# Supplementary Note: Sequential edits to a minibinder against the sulfur oxidation protein SoxY

## The surface and the starting design

The binder covers a face of SoxY built from two neighboring strands, the loop that joins them, and a smaller patch beside it. The target is the sulfur oxidation protein SoxY from Pseudomonadota, and the chain shown may be one domain of it. SoxY is known as a carrier of sulfur intermediates during bacterial sulfur oxidation.

Target (SoxY) sequence: MKSKRRRFISASAAGLALLAVDRLHASPDRAQATLRAITRGAAPEEARVELDIPPLVENGNLVVLNVRVQSPMTANDFVKTIYIVAEGNPLPNVITAHFTPRSGKAALSTRVRLSESQRVWAIAETNKGTFFSGQASTIVTLAACTEER

Starting binder sequence, 68 residues: DDDDLDPGVVYALVERQDDDGEPVFEIAILAEPGARPTLAGPRAFIDDYRRYDPELRAALDRLARELQ

The predicted pose of the binder on its target:
């Protein structure tokens, strides 16, 4: 057992590796931690947010994304922030969009990079500190795009 | 709607991270029929946004200069 010095990864190291692997495979946990940090622990209501991404994309570097949030957009009641969270990205909070009551609407049309097939969240924060959410999933076929068309 | 300022246009301040993890800011402009009338142009939006959230002042000042 002492020859295991080079293997400080002995049985306990195998356990440590399993724990490290669990953390590496915790992309959903990282996304949940990101969502929790955004909402400061509040639970968003899954309502009012329409997130539209193509269900299948060939190029994950140029994914079209549209989001619209139901809101009066008045001084007393408006969406001040929309967060886009990609569960499978190394940095899940890929976009933060800031609004005023005079933005016209709580809406955004843009492009994002998605590193893999995943679920994407849109979180709307109001000026009252309330949160709404919507989600959409997409399949990304980067290797298939170069070979299949 | 009886407001004629800039109907059907949406403005937002968009924040991303570049490849180095540094924040990058831009003004997103979206044609959205039926949007509430808004301040005309991205400069007017920047000035309006400063009143609601001054924490991004440096980014807003930079964007305002770039619109010259």
């Amino acid at each position: 057992m002492k020859s295991k010095r080079r293997r400080f990864i002995s049985a306990s190291a195998a356990g440590l590796a399993l724990l490290a692997v669990d953390r590496l495979h915790a992309s959903p946990d990282r996304a949940q931690a990101t969502l929790r940090a955004i909402t400061r622990g509040a639970a968003p209501e899954e309502a009012r947010v329409e997130l539209d991404i193509p269900p299948l994309v060939e190029n994950g570097n140029l994914v079209v994304l549209n989001v619209r949030v139901q809101s009066p957009m008045t001084a007393n009641d408006f969406v001040k922030t929309i967060y886009i969270v990609a569960e499978g990205n190394p940095l899940p909070n890929v976009i933060t969009a800031h609004f005023t009551p005079r933005s016209g609407k709580a809406a955004l049309s843009t492009r994002v990079r998605l590193s893999e097939s995943q679920r994407v969240w849109a979180i709307a924060e109001t000026n009252k500190g309330t949160f709404f959410s919507g989600q959409a999933s997409t399949i990304v076929t980067l290797a298939a795009c170069t070979e299949e068309r | 709607d009886d407001d004629d300022l800039d109907p059907g246009v949406v403005y937002a301040l968009v924040e991303r991270q570049d490849d180095d993890g540094e924040p990058v800011f831009e003004i997103a402009i979206l044609a959205e029929p039926g949007a509430r009338p808004t301040l005309a142009g991205p400069r007017a939006f920047i000035d309006d946004y400063r009143r609601y959230d001054p924490e991004l002042r440096a980014a807003l000042d930079r964007l305002a200069r770039e619109l010259q």

On the target, the strands run through Val94 to His98 and Ala107 to Val112. The connecting loop includes Phe99, Thr100, Arg102, Ser103 and Lys105, and the side patch lies around Thr74, Ala75, Phe78 and Lys80. The surface mixes nonpolar, polar and positively charged groups.

The binder met this face with its first strand (Val10 to Gln17), a second strand near Leu30, and a helix carrying Phe45, Asp48, Tyr49 and Tyr52. Backbone hydrogen bonds tied binder Leu13 to target His98 and binder Glu15 to target Thr96.

Everything here, structures and outcomes alike, was computed by a model that scores interfaces; nothing was measured. Each mutant was compared with the parent, the best design up to that point, and replaced it only if predicted to bind more tightly.

## Valine 14 to histidine, leucine 30 to lysine, tyrosine 52 to leucine

This mutant joined valine 14 to histidine on the first strand, leucine 30 to lysine on the second, and tyrosine 52 to leucine on the helix. Together they were predicted to be severely damaging. In the parent, Val14 made only slight contact with the target strands, Leu30 rested against Ala107, Leu108 and Ser109, and Tyr52 lay against Phe78, Thr100 and Pro101. The model could no longer place the mutant with confidence, so its new contacts cannot be read. A charged lysine in place of nonpolar Leu30 may have contributed, but the three edits cannot be separated here.

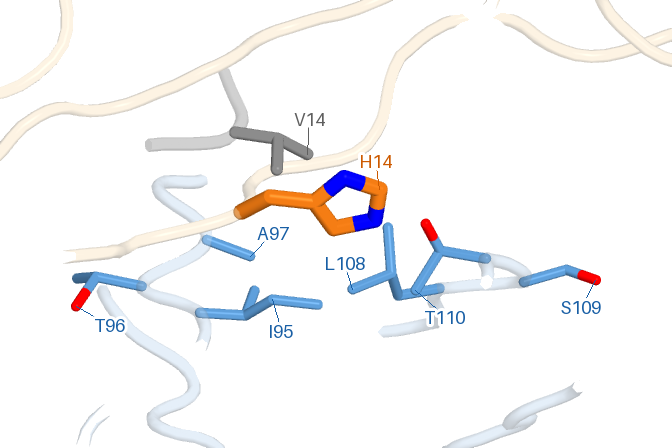
Valine 14 to histidine laid onto the parent's pose, with the old side chain in gray, the new one in orange and target residues Ile95, Thr96, Ala97, Leu108, Ser109 and Thr110 in blue. The close-ups each come from a single predicted structure, whose polar contacts are dashed; the text counts only contacts that most of the models share.

## Tyrosine 11 to lysine, leucine 13 to aspartate, glutamate 32 to glutamine

Two edits fell on the first strand, tyrosine 11 to lysine and leucine 13 to aspartate, and one in a loop, glutamate 32 to glutamine. The mutant was predicted to bind far more weakly. The parent's Tyr11 used its backbone to hydrogen-bond Ser103, Leu13 covered His98, and Glu32 formed salt bridges with Arg68 and Lys105. Glutamine is neutral and cannot form those salt bridges, a likely part of the loss. No reliable arrangement was predicted for the mutant, and the share of each edit stayed unknown.

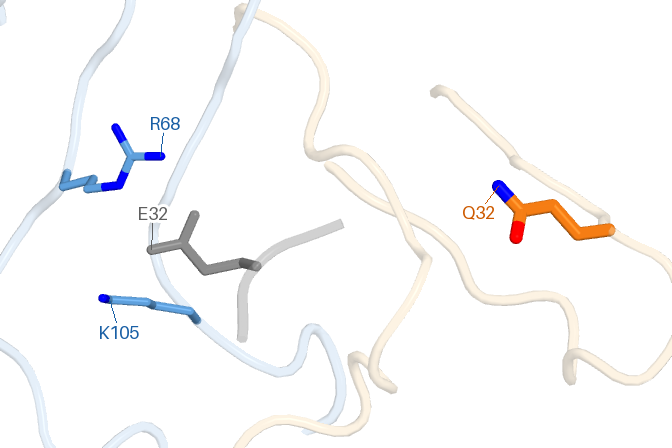
Glutamate 32 to glutamine laid onto the parent's pose, with target residues Arg68 and Lys105.

## Glutamate 15 to glutamine, alanine 35 to glycine, tyrosine 52 to phenylalanine

Here glutamate 15 to glutamine changed the first strand, alanine 35 to glycine a loop, and tyrosine 52 to phenylalanine the helix. The combination was predicted to destabilize the complex strongly. Glu15 had paired with Thr96 through the backbone, lain against it, and hydrogen-bonded His98; Ala35 had only grazed Lys105. Phenylalanine keeps the ring of Tyr52 but drops its hydroxyl, and glutamine keeps the polarity of Glu15 but drops its charge. Either loss might have mattered, though with the mutant's pose unresolved the contacts do not say which.

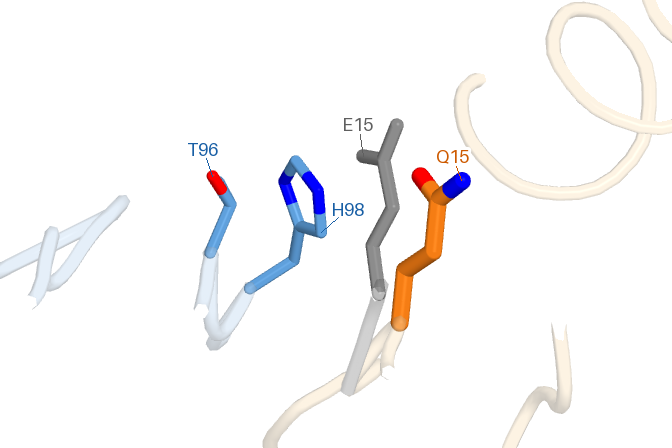
Glutamate 15 to glutamine laid onto the parent's pose, with target residues Thr96 and His98.

## Alanine 12 to arginine, glutamate 15 to arginine, leucine 39 to lysine

This mutant took alanine 12 to arginine and glutamate 15 to arginine on the first strand, with leucine 39 to lysine in a loop. It was predicted to impair binding severely. Small Ala12 had sat against Phe99, Glu15 had contacted Thr96 and His98, and Leu39 had lain against Arg102. All three edits added positive charge to the binder, which probably suited a target face rich in lysine and arginine poorly. The model gave no trustworthy placement, so the parent's contacts have no counterpart to compare.

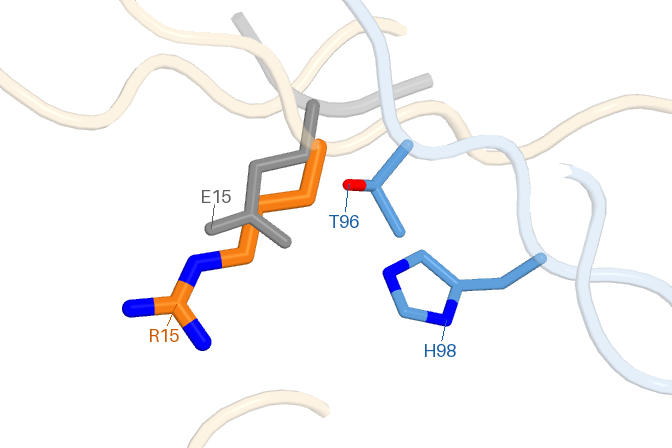
Glutamate 15 to arginine laid onto the parent's pose, with target residues Thr96 and His98.

## Alanine 12 to glutamine, arginine 16 to aspartate, alanine 35 to glycine

Alanine 12 to glutamine and arginine 16 to aspartate altered the first strand, while alanine 35 to glycine altered a loop. The modelled interaction became far weaker. Arg16 had been a busy residue, lying against Ile95 and hydrogen-bonding both Thr110 and the backbone of Arg111. Aspartate is shorter and reverses the charge, so it probably could not replace those contacts. The other two edits may also have contributed, and the uncertain pose left that open.

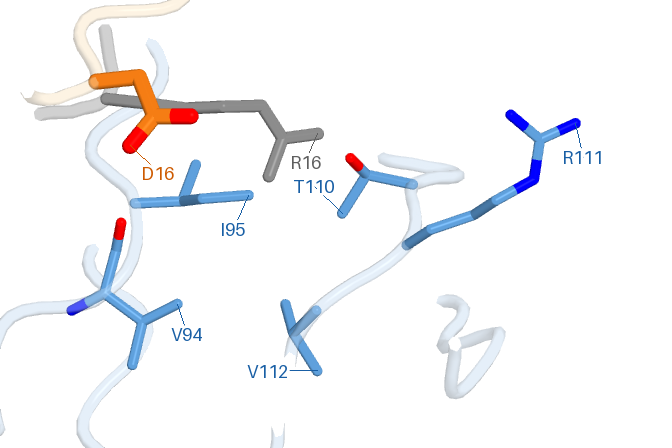
Arginine 16 to aspartate, with target residues Val94, Ile95, Thr110, Arg111 and Val112.

## Tyrosine 11 to threonine

A single edit, tyrosine 11 to threonine on the first strand, was predicted to be damaging, though less drastically than the combinations before it. The backbone hydrogen bonding to Ser103 survived and even gained a backbone-to-backbone bond. The binder shifted on the target, however, and contacts elsewhere disappeared: Leu30 with Ala107, Glu32's packing on Lys105, and Tyr52 with Phe78. Threonine is much smaller than tyrosine, and the lost bulk may have let the binder move. The parent was kept.

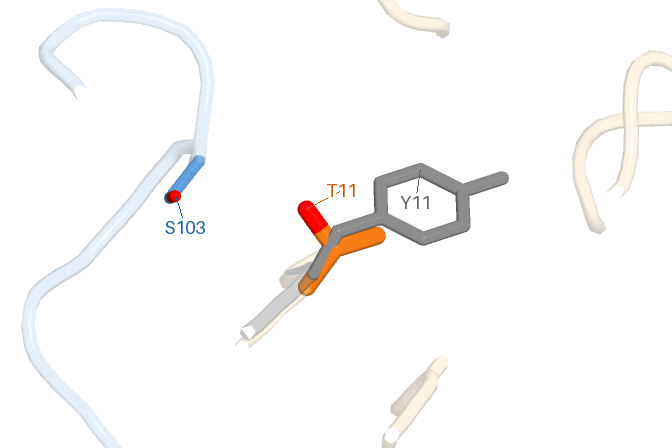
Tyrosine 11 to threonine, with target residue Ser103.

## Alanine 12 to valine, arginine 16 to tryptophan, glutamate 32 to tryptophan

Alanine 12 to valine and arginine 16 to tryptophan on the first strand were tried with glutamate 32 to tryptophan in the loop. The mutant was predicted to bind much more weakly. Arg16 had reached Ile95, Thr110 and Arg111, and Glu32 had paired with Arg68 and Lys105. Tryptophan offers a large aromatic surface but no charge, so it could not have restored the salt bridges of Glu32. No dependable pose emerged, and the three effects remain entangled.

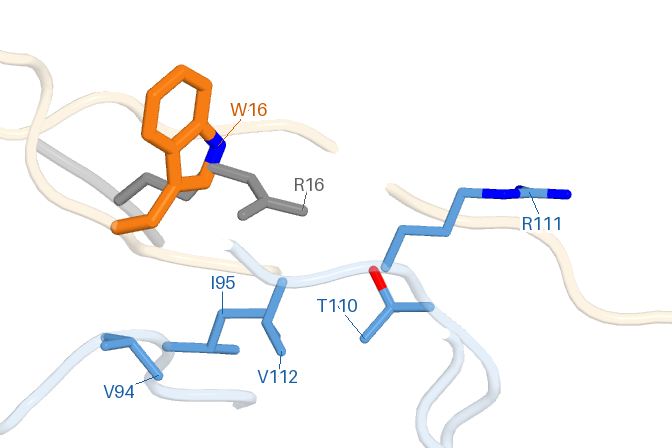
Arginine 16 to tryptophan, with target residues Val94, Ile95, Thr110, Arg111 and Val112.

## Tyrosine 52 to leucine

Tested alone, tyrosine 52 to leucine on the helix was predicted to be severely damaging. The parent's tyrosine lay against Phe78, Thr100 and Pro101; with leucine, the model lost confidence in where the binder sat. Leucine is nonpolar but has neither an aromatic ring nor a hydroxyl, and this part of the target probably needs at least one of them. The result also shows that this edit alone could account for a loss as severe as the one seen when it was combined with edits at positions 14 and 30.

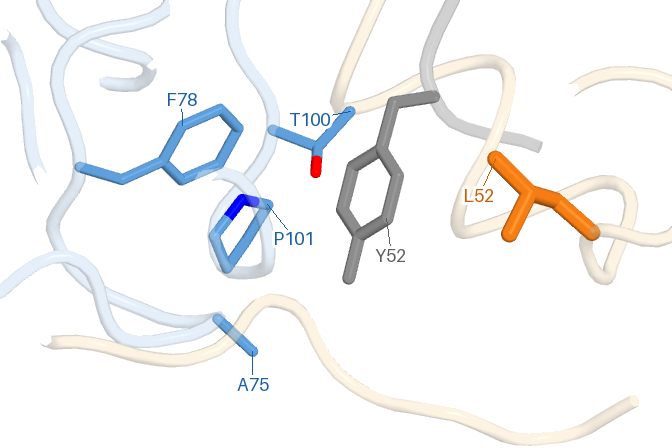
Tyrosine 52 to leucine laid onto the parent's pose, with target residues Ala75, Phe78, Thr100 and Pro101.

## Phenylalanine 45 to tryptophan

Phenylalanine 45 to tryptophan, another single edit on the helix, was predicted to destabilize the complex greatly. Phe45 had touched His98, Thr100 and Ser103 only lightly, yet Trp45 held no lasting contact with the target at all. The pose moved, and Tyr49 exchanged its hydrogen bond with the His98 side chain for one with the His98 backbone. The larger ring was probably too bulky for this spot.

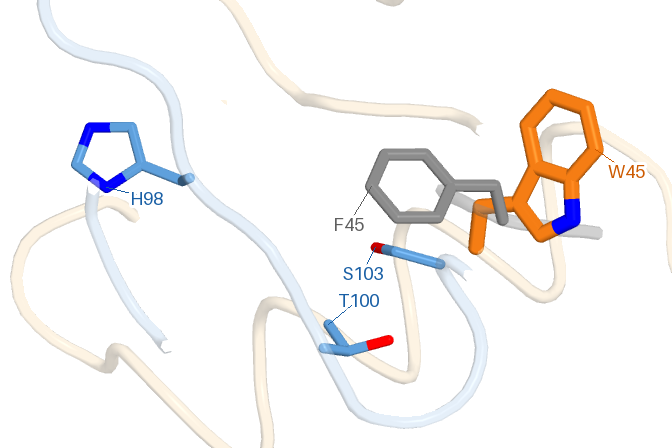
Phenylalanine 45 to tryptophan, with target residues His98, Thr100 and Ser103.

## Tyrosine 11 to glutamate, glutamate 15 to tyrosine, phenylalanine 45 to tryptophan

This mutant paired two first-strand edits, tyrosine 11 to glutamate and glutamate 15 to tyrosine, with the helix edit phenylalanine 45 to tryptophan. It was predicted to bind far more weakly. Since the tryptophan had been similarly harmful by itself, it may explain much of the result. Glu15's contacts with Thr96 and His98 could not be followed into the mutant, whose position was poorly determined, so the two strand edits remain unjudged.

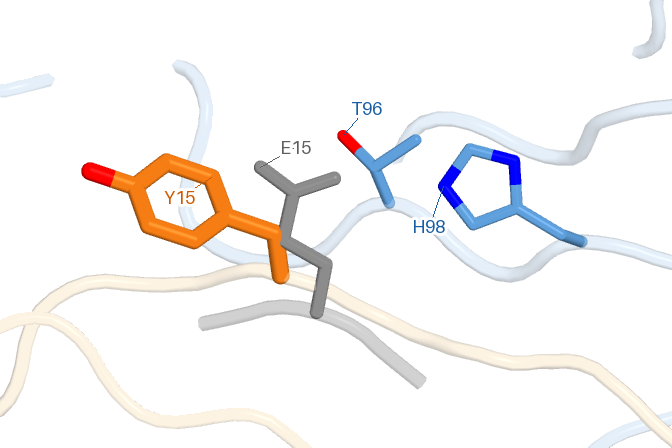
Glutamate 15 to tyrosine laid onto the parent's pose, with target residues Thr96 and His98.

## Tyrosine 49 to methionine

Tyrosine 49 to methionine, a lone edit on the helix, was predicted to be strongly advantageous. Tyr49 had hydrogen-bonded His98 while lying against His98, Phe99 and Thr100. Met49 gave up the hydrogen bond but kept all three packing contacts, while Glu32 no longer packed on Lys105. The likely inference is that nonpolar contact matters more here than the tyrosine's polar group. This edit was carried forward, and the design with Met49 became the parent.

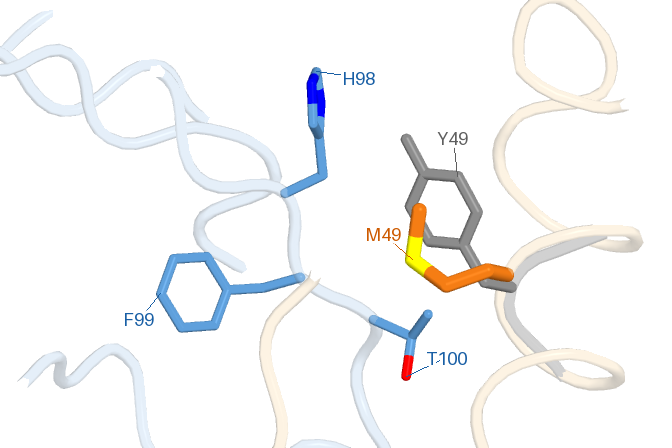
Tyrosine 49 to methionine, with target residues His98, Phe99 and Thr100.

## Arginine 16 to tyrosine, glutamine 17 to asparagine, aspartate 48 to alanine

On the new parent, arginine 16 to tyrosine and glutamine 17 to asparagine changed the first strand, and aspartate 48 to alanine the helix. The mutant was predicted to be severely damaging. Tyr16 merely brushed Val94 and Ile95, losing Arg16's hydrogen bonds to Thr110 and the Arg111 backbone. Asn17 lost a faint contact with Leu91. Ala48 still met Thr100 but lost the hydrogen bond there and the salt bridge to Arg102. A new salt bridge from binder Asp19 to target Arg113 did not compensate. The loss of polar and charged partners probably hurt, without showing which edit cost most.

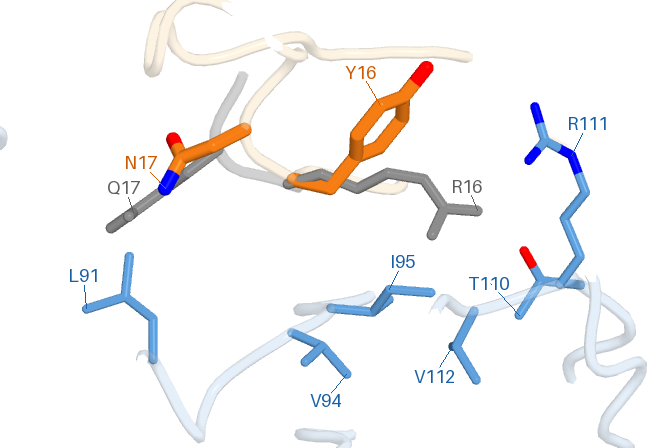
Arginine 16 to tyrosine and glutamine 17 to asparagine, with target residues Leu91, Val94, Ile95, Thr110, Arg111 and Val112.

## Aspartate 48 to leucine

Alone, aspartate 48 to leucine on the helix was predicted to impair binding clearly, though not catastrophically. Leu48 still lay against Thr100 and Arg102, but the hydrogen bond to Thr100 and the salt bridge to Arg102 were gone. Glu32 regained its packing on Lys105, which was not enough. A negative charge beside Arg102 was probably worth more than extra nonpolar surface.

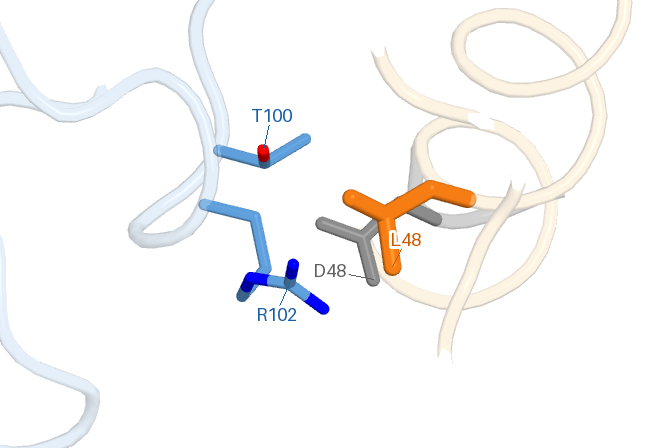
Aspartate 48 to leucine, with target residues Thr100 and Arg102.

## Leucine 13 to alanine

Leucine 13 to alanine, in the middle of the first strand, was predicted to bind more weakly. The backbone pairing with His98 held, but the side chain's packing on His98 vanished. Nearby, Arg16 lost its contacts with Ile95, Thr110 and Arg111. Gains by Val14 on Ala97, Glu15 on His98 and Asp19 with Arg113 did not make up the difference. Alanine was probably too small to cover His98 as leucine had.

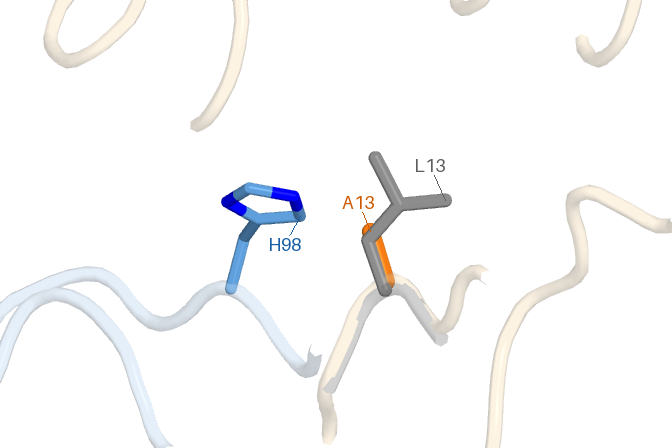
Leucine 13 to alanine, with target residue His98.

## Tyrosine 11 to glutamine, leucine 13 to alanine, glutamate 32 to aspartate

Leucine 13 to alanine returned, now with tyrosine 11 to glutamine on the same strand and glutamate 32 to aspartate in the loop. The mutant was predicted to bind far more weakly. Gln11 kept the backbone hydrogen bonding to Ser103, and Asp32, still negatively charged, kept the salt bridge to Lys105. Ala13 again lost its packing on His98, and Arg16 lost Ile95 and Thr110. Loss of nonpolar cover at position 13 probably contributed, but the contacts do not explain why this result was worse than that edit alone.

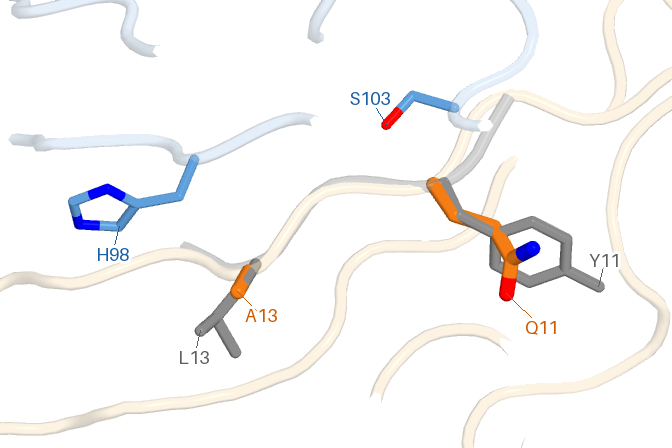
Leucine 13 to alanine and tyrosine 11 to glutamine, with target residues His98 and Ser103.

## Leucine 13 to lysine, glutamate 32 to aspartate, methionine 49 to phenylalanine

This mutant combined leucine 13 to lysine on the first strand, glutamate 32 to aspartate in the loop, and methionine 49 to phenylalanine on the helix. The modelled interaction grew drastically weaker. Leu13 and Met49 had both covered His98, and Met49 had also met Phe99 and Thr100. Putting a charged lysine where leucine had packed was probably unfavorable. With the complex no longer confidently modelled, phenylalanine at position 49 could not be judged separately.

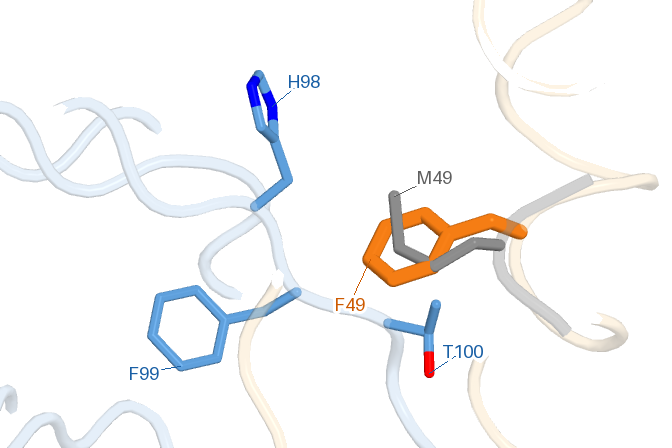
Methionine 49 to phenylalanine laid onto the parent's pose, with target residues His98, Phe99 and Thr100.

## Leucine 5 to glutamine, aspartate 48 to leucine, aspartate 53 to asparagine

Leucine 5 to glutamine in the leading loop joined aspartate 48 to leucine on the helix and aspartate 53 to asparagine just after it. Together they were predicted to be damaging. Gln5 lost Leu5's contact with Arg102, and Leu48 again lacked the polar and charged links to Thr100 and Arg102. Asn53 touched His98 as faintly as Asp53 had. New packing by Leu39 on Arg102 and Phe45 on Thr100 did not rescue the mutant. The lost charge at position 48 probably contributed, as that edit had been harmful alone.

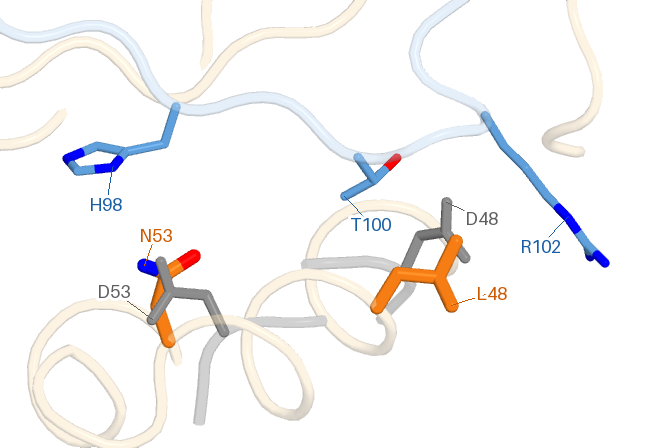
Aspartate 48 to leucine and aspartate 53 to asparagine, with target residues His98, Thr100 and Arg102.

## Valine 10 to isoleucine

Valine 10 to isoleucine, at the start of the first strand, was predicted to be tolerated, with binding essentially unchanged. Ile10 kept the contact with Lys105 and added one with Ala107, while Val14 gained packing on Leu108 and Glu32 on Lys105. The two side chains are similar in size and character, which probably explains the small effect, although the added contacts brought no predicted benefit. Val10 stayed in the parent.

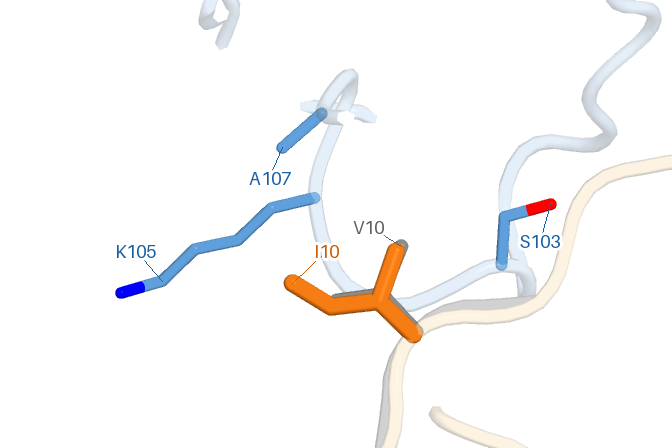
Valine 10 to isoleucine, with the old binder laid onto the new pose and target residues Ser103, Lys105 and Ala107.

## Aspartate 4 to proline, leucine 30 to glutamate, aspartate 53 to histidine

The last mutant changed the leading loop with aspartate 4 to proline, the second strand with leucine 30 to glutamate, and the loop after the helix with aspartate 53 to histidine. It was predicted to improve binding plainly. His53 hydrogen-bonded the backbones of Lys80 and Phe99 and packed on Lys80 and His98, where Asp53 had barely reached His98. Pro4 settled on Gly104, and nearby Asp2 gained contacts with Thr74 and Ala75. Glu30 touched only Ser109, faintly, much as Leu30 had in this parent. Asp48 lost its salt bridge to Arg102 but kept its other contacts. The new contacts of His53 probably helped, but no mutant isolated any of the three edits. All three were carried forward.

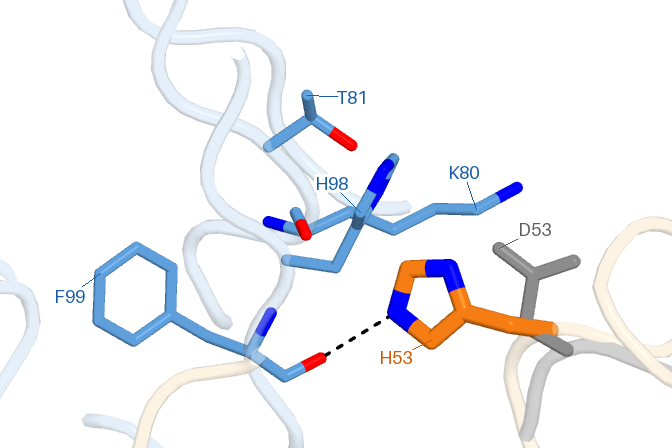
Aspartate 53 to histidine, with target residues Lys80, Thr81, His98 and Phe99.

## The final design

This last mutant was the best design overall, predicted to bind far more tightly than the start. It carries methionine at position 49, proline at 4, glutamate at 30 and histidine at 53.

Final binder sequence: DDDPLDPGVVYALVERQDDDGEPVFEIAIEAEPGARPTLAGPRAFIDDMRRYHPELRAALDRLARELQ

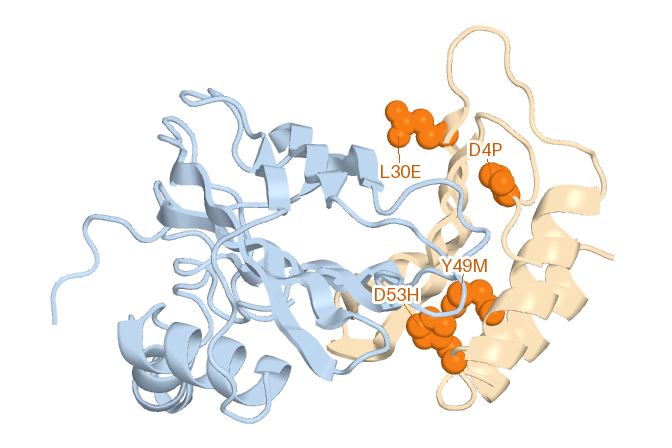
The whole final complex, with the target in pale blue, the binder in pale orange and the side chains that differ from the start as orange spheres.

## What this target wants from a binder

The predictions favor a first strand that pairs with the target's backbone at Thr96, His98 and Ser103 while its side chains cover the surface. Position 13 wants a nonpolar side chain large enough to pack on His98: alanine was harmful alone, and aspartate and lysine appeared only in failing combinations. Tyrosine is favored at 11 over threonine, even though its recorded bond to Ser103 comes from the backbone. At 10, valine and isoleucine serve equally well.

Arginine at 16 and glutamate at 15 make several contacts each, and every combination that replaced either one was predicted to fail badly. Keeping them is prudent, but neither was tested alone. The same caution applies to small Ala12 against Phe99.

On the helix, the clearest preferences are tyrosine at 52, against Phe78, Thr100 and Pro101, and methionine at 49, over His98, Phe99 and Thr100. Phenylalanine at 45 should not be enlarged to tryptophan. Aspartate at 48 suits Thr100 and Arg102, and leucine there was harmful even though it still packed.

Around the edges, negative charge fits the target's basic residues. Glutamate at 32 faces Lys105, though its replacements were never isolated. Histidine at 53 offers a promising reach to Lys80 and Phe99, but its benefit came together with proline 4 and glutamate 30.

What the predictions advise against is trimming the nonpolar cover over His98, removing the charge beside Arg102, or replacing Tyr52 with a plain aliphatic side chain. Added contacts alone are a poor guide, since several mutants gained some and were still predicted to bind more weakly.